Engineer: The target is protein p60 from Actinomycetota, possibly a single domain: MSRSSTRHAVSTKSSSNRSYSSSKPAAGGVLGIAASLSGIYYVYGGSTPAGFDCSGFTSYVFRQVGISLPRTAAGQQAAATRVSSPQPGDLVFFGYPAYHVGIYAGNGMMYDSPTTGKTTGLHKIWSSNVTYGRP

The starting binder is a nanobody, numbered sequentially: EVQLVESGGGLVQAGGSLRLFCAASGFTVSNHIMAWLRQAPGKRREWVALIFKNGITDYADSVKDRFTISRDNAKNTVSLQMNSLKPEDTAIYFCARYGSGHGPLWGQGTQVTVSS

Predicted structure:
């Protein structure tokens, strides 16, 4: 899969316009939001702070910085620009088509909503069968 | 000791307003994401409103434009102003602190009952 990226950066929080928040969010912005949303239980189909599934979590986090992601992990994989050298803030996808997604945090770690009975947080990337994408 | 105590609930007629308060002790509310959630009888707990550390807010679609979350850093409280209340807003309302690895910290909740 290849996807040409013409986006030069993740978007802004500004809904009004110019001088408020129209800058590319730093990777720390997405990671900071993800970290602060730690400890929320996994809920199948969840996309709010009451509970998230894997792609609901990534969708919610990126929306806070003005980036709309597809609802499913596979959709997010298809829409992202594939990268071979991930940076913190990139998406990490498990499988093809992806059945799980997280936000790469560096050093083999990600923020994700893992599975029923577990909570959002900083977790190990537990599989070598992963790809990375930049939304 | 870390605690959240909700207050301000009660019985109100549809179309009315109510303000809930959440008093925090043992931590500073502005250092965390703070939220309101609610649970109606026989239903799962649902998210209502959230305020980020930087003061940006977010709302469930069902309460958008009717409810306002705010915080008072001097009093270390979070509040929820609820306007144009509807019977479907009847629930126990919980204040929550996010950002730990053990799930959110919850208060005991305060009952809001909206009569038609």
């Amino acid at each position: 899969m290849s996807r040409s990226s013409t986006r030069h950066a993740v978007s802004t929080k500004s809904s009004s316009n110019r001088s408020y928040s129209s800058s590319k969010p730093a990777a720390g912005g997405v990671l900071g939001i993800a970290a602060s949303l730690s400890g929320i239980y996994y809920v199948y189909g969840g996309s709010t702070p009451a509970g998230f599934d894997c792609s609901g979590f990534t969708s919610y986090v990126f929306r806070q910085v003005g980036i709309s992601l597809p609802r499913t992990a596979a959709g997010q994989q298809a829409a992202a620009t594939r990268v071979s050298s991930p940076q913190p803030g990139d998406l990490v996808f498990f499988g093809y088509p992806a059945y799980h997604v997280g936000i790469y945090a560096g050093n083999g770690m990600m923020y994700d909503s893992p599975t029923t009975g577990k909570t959002t947080g900083l977790h190990k990337i537990w599989s070598s069968n992963v790809t990375y994408g930049r939304p | 000791e870390v605690q959240l105590v909700e207050s301000g609930g009660g019985l109100v007629q549809a179309g009315g307003s109510l303000r809930l308060f959440c008093a925090a002790s043992g931590f500073t509310v502005s250092n965390h994401i703070m939220a309101w959630l609610r649970q109606a009888p026989g239903k799962r707990r649902e998210w209502v409103a959230l305020i980020f550390k930087n003061g940006i807010t977010d709302y469930a679609d069902s309460v958008k434009d009717r409810f306002t979350i705010s915080r008072d850093n001097a009093k270390n409280t979070v509040s929820l102003q609820m306007n144009s209340l509807k019977p479907e807003d009847t629930a126990i309302y919980f204040c929550a602190r996010y950002g730990s690895g053990h799930g959110p910290l919850w208060g005991q909740g305060t009952q809001v009952t909206v009569s038609s």

What is the site like?

Analyst: It includes the target's helical S36, L37, Y60 and Q64, and its loops at S38–I40 and T48–A50. The structures are computed, and every outcome reflects a model's assessment of the interface rather than a measurement.

Engineer: Binder I33, in CDR1, rests on target S36 and L37, while G99, in CDR3, hydrogen-bonds backbone to backbone with target S38. Would binding be better or worse after I33→R and G99→Y?

Analyst: Far worse, the model predicts. No reliable pose emerges. Either bulky side chain might crowd this close approach.

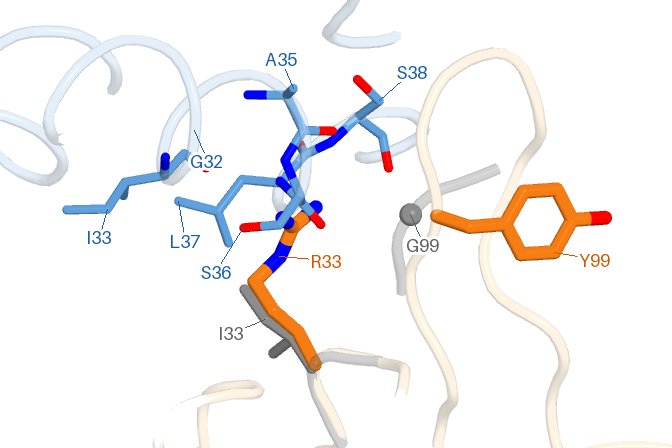
I33→R and G99→Y overlaid on the earlier pose near target S36–S38, with old side chains gray, new ones orange and target residues blue. Throughout, dashed lines are the polar contacts of just the one model drawn; the description keeps to bonds found in a majority of the models.

Engineer: Take I33→A with H102→S in CDR3, where the histidine has no steady contact. Good idea or bad?

Analyst: Good: predicted affinity rises sharply, making this the current lead. A33 keeps only target S36, S102 grazes target Y41, and binder L50 leaves target P49. Less bulk may ease the fit, though either substitution could be responsible.

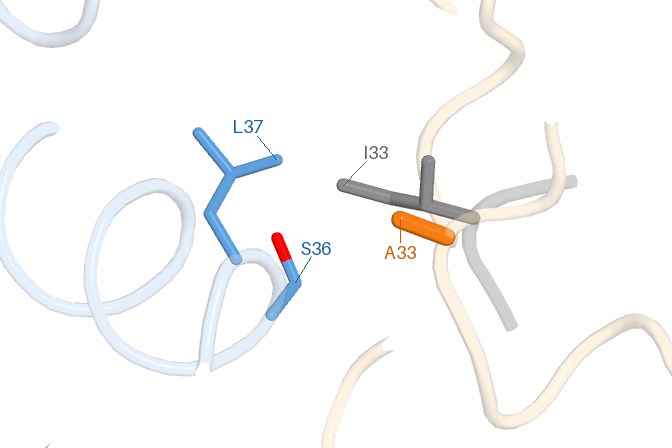
I33→A beside target S36 and L37.

Engineer: F52, in CDR2, packs against target I33, L37 and Q64, and the backbone of G101 hydrogen-bonds to target T119. Is the effect of F52→S with G101→S positive, negative or null?

Analyst: Strongly negative in the prediction. S101 keeps that bond and binder I56 reaches target Q64, but S52 has no steady partner. Losing the ring's hydrophobic packing is the likely cost.

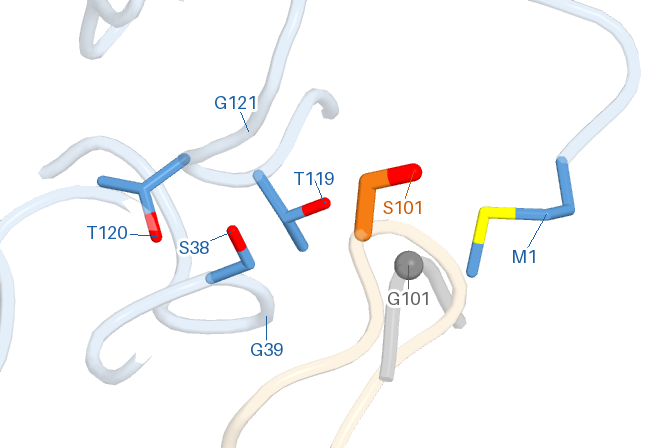
G101→S near target S38, G39 and T119.

Engineer: Any benefit from A33→S, Y98→V and P104→L? A33 touches target S36. In CDR3, Y98 packs on target I40 and P49 and hydrogen-bonds to P49's backbone, while P104 brushes target G39.

Analyst: None, it's a large predicted liability. The pose shifts, S33 bonds to S36's backbone, and L104 only skims the target. V98 touches target L37 and I40 but loses P49, which may matter most.

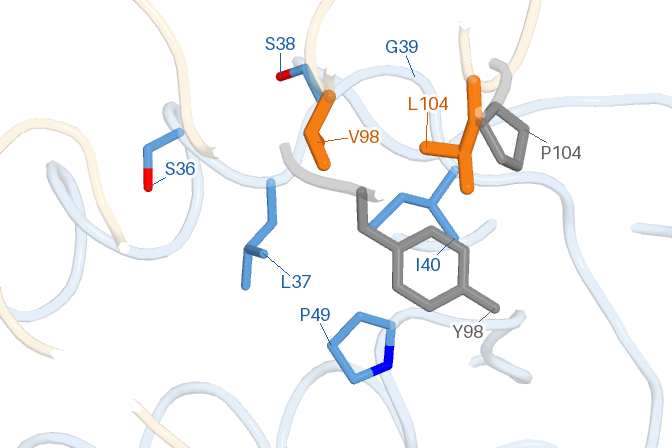
Y98→V and P104→L near target L37, G39, I40 and P49.

Engineer: S100 lightly touches target S38 and G39, and P104 just meets G39. Better or worse after S100→T and P104→A?

Analyst: Better, as modelled, so this becomes the current lead. T100 stays peripheral, while A104 forms a backbone hydrogen bond with G39, plausibly because alanine has the amide hydrogen proline lacks. In the shifted pose, binder L50 regains target P49, Y98 reaches target L37, and G99 bonds to target S36's backbone, although G101 loses target T119.

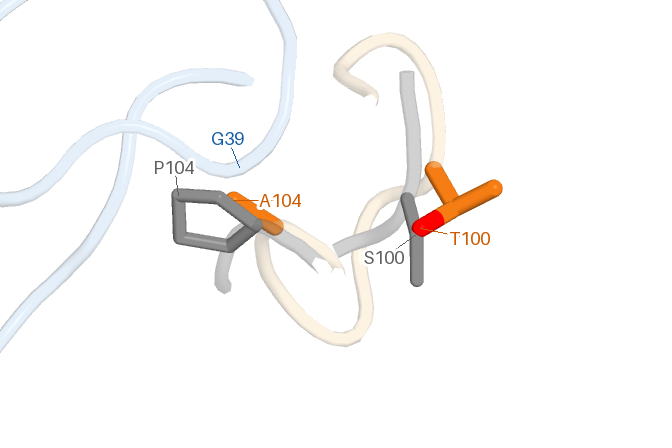
P104→A and S100→T with target G39.

Engineer: K53, in CDR2, grazes target S36, and A104 has that bond to G39. Are K53→S and A104→Y a good idea?

Analyst: A bad one; predicted binding drops. S53 has no steady contact. Y104 packs on target G39 and I40 and bonds to the backbones of P49 and A50, while the pose moves and binder T100 takes over bonding to G39. These added contacts don't explain the decline.

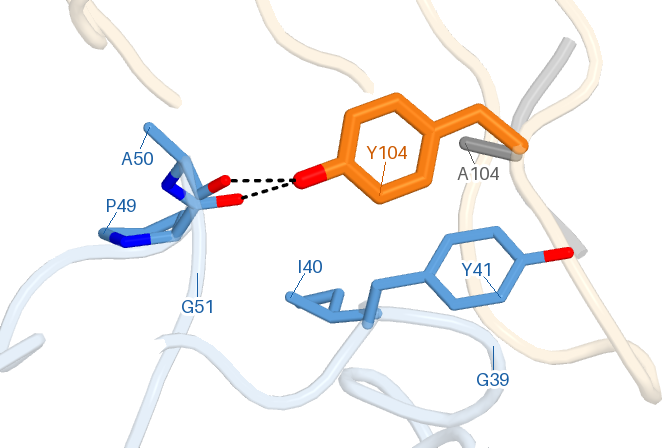
A104→Y among target G39, I40, P49 and A50.

Engineer: A33 sits against target S36, and N54, in CDR2, has no steady partner. What is the effect of A33→P with N54→Y?

Analyst: The computed effect is strongly negative. P33 keeps S36 and Y54 finds target P25, but the pose changes. Binder L50 loses target P49, Y98 loses target L37, and A104 loses its G39 bond. A peripheral gain seems to come at the centre's expense.

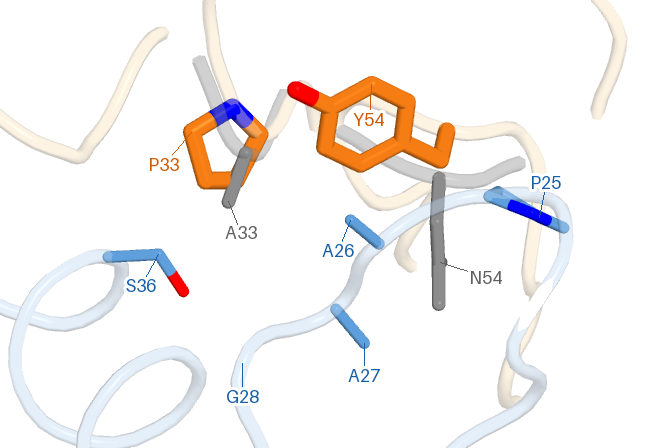
N54→Y and A33→P near target P25, A27 and S36.

Engineer: Y98 contacts target L37, I40 and P49, and G99 pairs with the backbones of target S36 and S38. Any gain from Y98→N and G99→P?

Analyst: No, a large predicted loss, with no dependable pose. Asparagine lacks the ring and proline cannot donate a backbone hydrogen bond, so either could undo the grip.

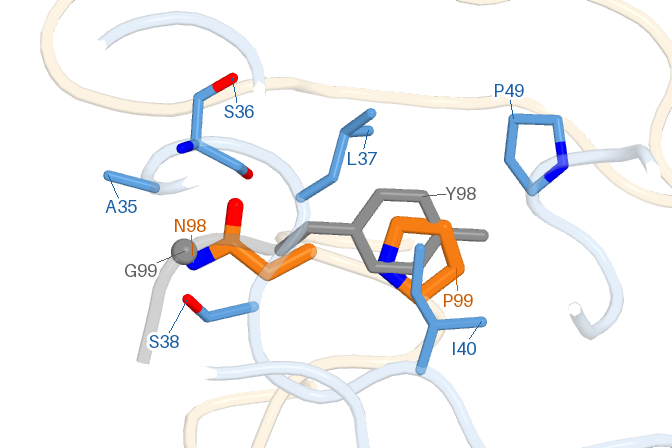
Y98→N and G99→P overlaid on the earlier pose near target S36, S38, I40 and P49.

Engineer: K53 brushes target S36, N54 has no steady contact, and G103 skims target G39. Better or worse after K53→V, N54→D and G103→E?

Analyst: Neither; predicted binding is similar, and the current lead stays. V53 has no steady partner, D54 grazes target R7, and E103 packs and hydrogen-bonds with target Y41. The pose shifts and binder L50 loses target P49, so gains and losses may cancel.

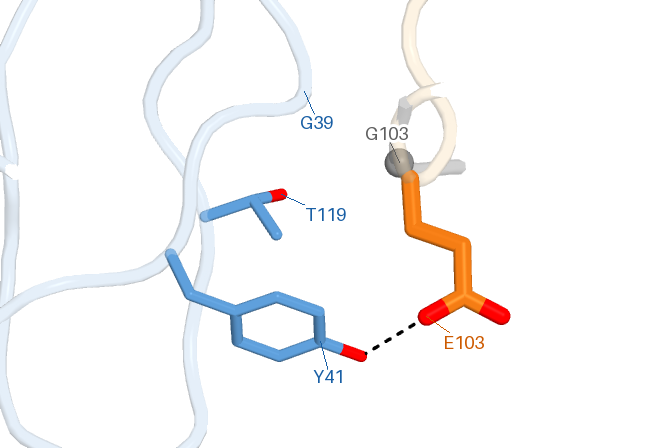
G103→E near target G39, Y41 and T119, with the old binder overlaid on the new pose.

Engineer: A33 touches target S36, and Y98 packs on target L37, I40 and P49, bonding to P49's backbone. A33→P with Y98→F: good or bad?

Analyst: Bad, with lower affinity expected. P33 keeps S36, and F98 keeps I40 and P49 but loses L37 and the hydrogen bond. As the pose shifts, binder L50 trades target P49 for Y60, and N54 meets target A27. The missing hydroxyl probably matters, though proline may share the blame.

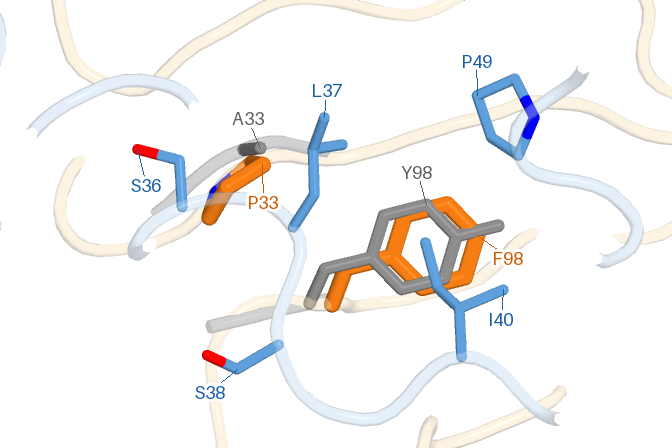
Y98→F and A33→P near target S36, L37, I40 and P49.

Engineer: From those same Y98 contacts and A104's bond to target G39, which way do Y98→T and A104→Y move affinity?

Analyst: Far down, by prediction. In a shifted pose, T98 bonds to target S36's backbone, while binder G99 loses its bond there. Y104 packs on target I40 and bonds to P49's backbone, but apparently cannot stand in for tyrosine at 98.

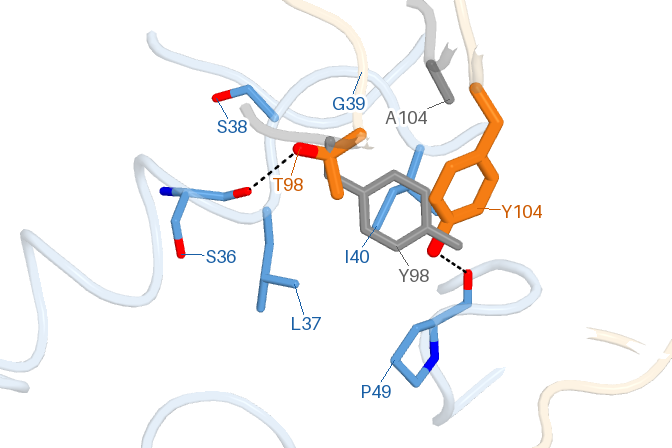
Y98→T and A104→Y near target S36, I40 and P49.

Engineer: Any benefit from F52→Y, D58→E and Y98→L? F52 lies on target I33, L37 and Q64, and Y98 on target L37, I40 and P49. D58, in CDR2, hydrogen-bonds to target Y60 and Q64 and forms a salt bridge with R63.

Analyst: None; the predicted penalty is large and the pose unresolved. Even conservative substitutions alter reach and polarity, but these three cannot be separated.

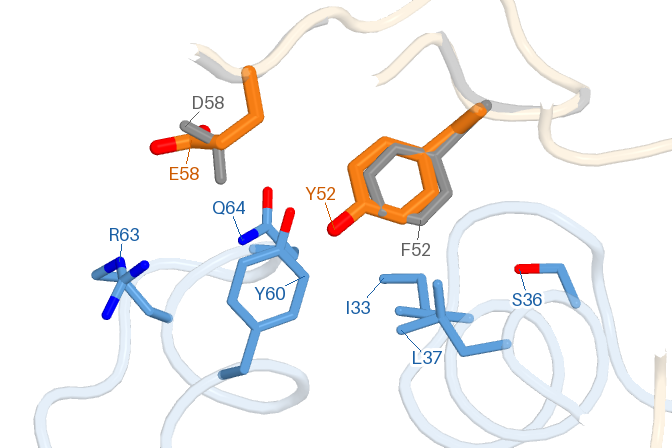
F52→Y and D58→E overlaid on the earlier pose near target I33, L37, Y60, R63 and Q64.

Engineer: With A33 on target S36 and D58 engaging target Y60, R63 and Q64, is binding better or worse after A33→S and D58→Y?

Analyst: Much worse, the model suggests, and no convincing pose forms. Tyrosine removes the compact carboxylate that seems to suit this polar patch, although serine could contribute.

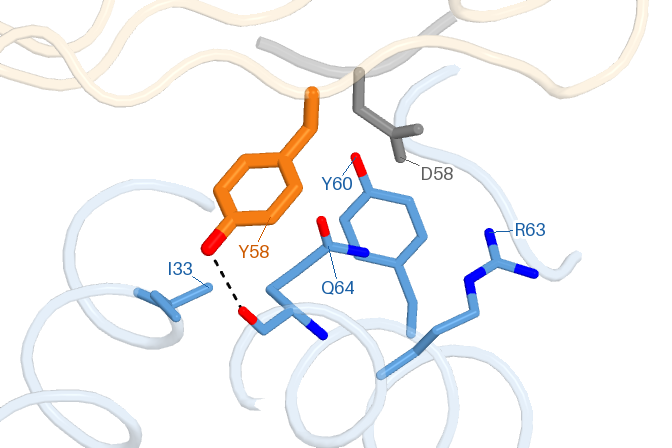
D58→Y near target Y60, R63 and Q64.

Engineer: H32, in CDR1, has no steady contact, K53 grazes target S36, and G101 grazes target T119. Good idea or bad to combine H32→Y, K53→L and G101→A?

Analyst: Good: modelled affinity rises, and this becomes the current lead. Y32 still has no steady partner, L53 brushes target A27 and S36, and A101 brushes target S38 and T119. Such faint contacts don't explain the gain.

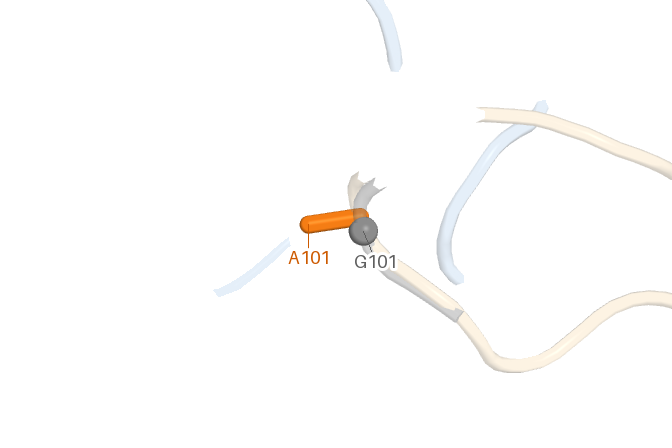
G101→A, with no target residue close enough to be drawn.

Engineer: D58 packs on target Y60 and hydrogen-bonds to it and Q64, while A104 bonds to target G39. Are D58→Y and A104→L positive, negative or null?

Analyst: Strongly negative, as computed, without a trustworthy pose. Both variants containing Y58 fare this way, pointing toward the lost aspartate, though leucine may also crowd the loop.

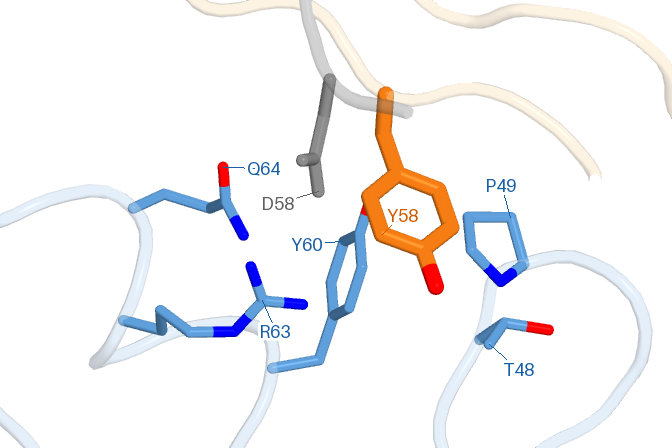
D58→Y near target P49, Y60, R63 and Q64.

Engineer: Which design comes out best overall?

Analyst: The one carrying H32→Y, I33→A, K53→L, S100→T, G101→A, H102→S and P104→A. It has a confidently modelled interface and is predicted to bind far better than the start. Its sequence is: EVQLVESGGGLVQAGGSLRLFCAASGFTVSNYAMAWLRQAPGKRREWVALIFLNGITDYADSVKDRFTISRDNAKNTVSLQMNSLKPEDTAIYFCARYGTASGALWGQGTQVTVSS

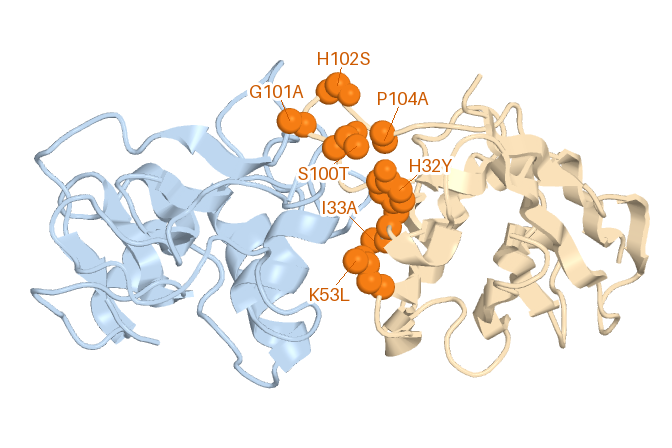
The final complex, target pale blue and binder pale orange, with side chains that differ from the start as orange spheres.

Engineer: So what does this target want from a binder?

Analyst: The predictions favor aromatic packing flanked by hydrogen bonds. That means binder Y98, hydroxyl included, on target L37, I40 and P49; F52 on target I33, L37 and Q64; and a short acidic D58 at target Y60 and Q64. The binder's framework L37 and W47, never varied, cover the target's T48–A50 loop, with binder L50 alongside.

They also favor small residues where the chains come close: binder A33 against target S36, G99 pairing with the backbones of S36 and S38, and A104 with that of G39. Binder positions 53, 54 and 100–103 look more tolerant.

The predictions argue against replacing binder F52, D58 or Y98, against bulk or proline at 33, 99 and 104, and against chasing extra contacts that displace the pose. Because substitutions always came in groups, each preference remains an inference.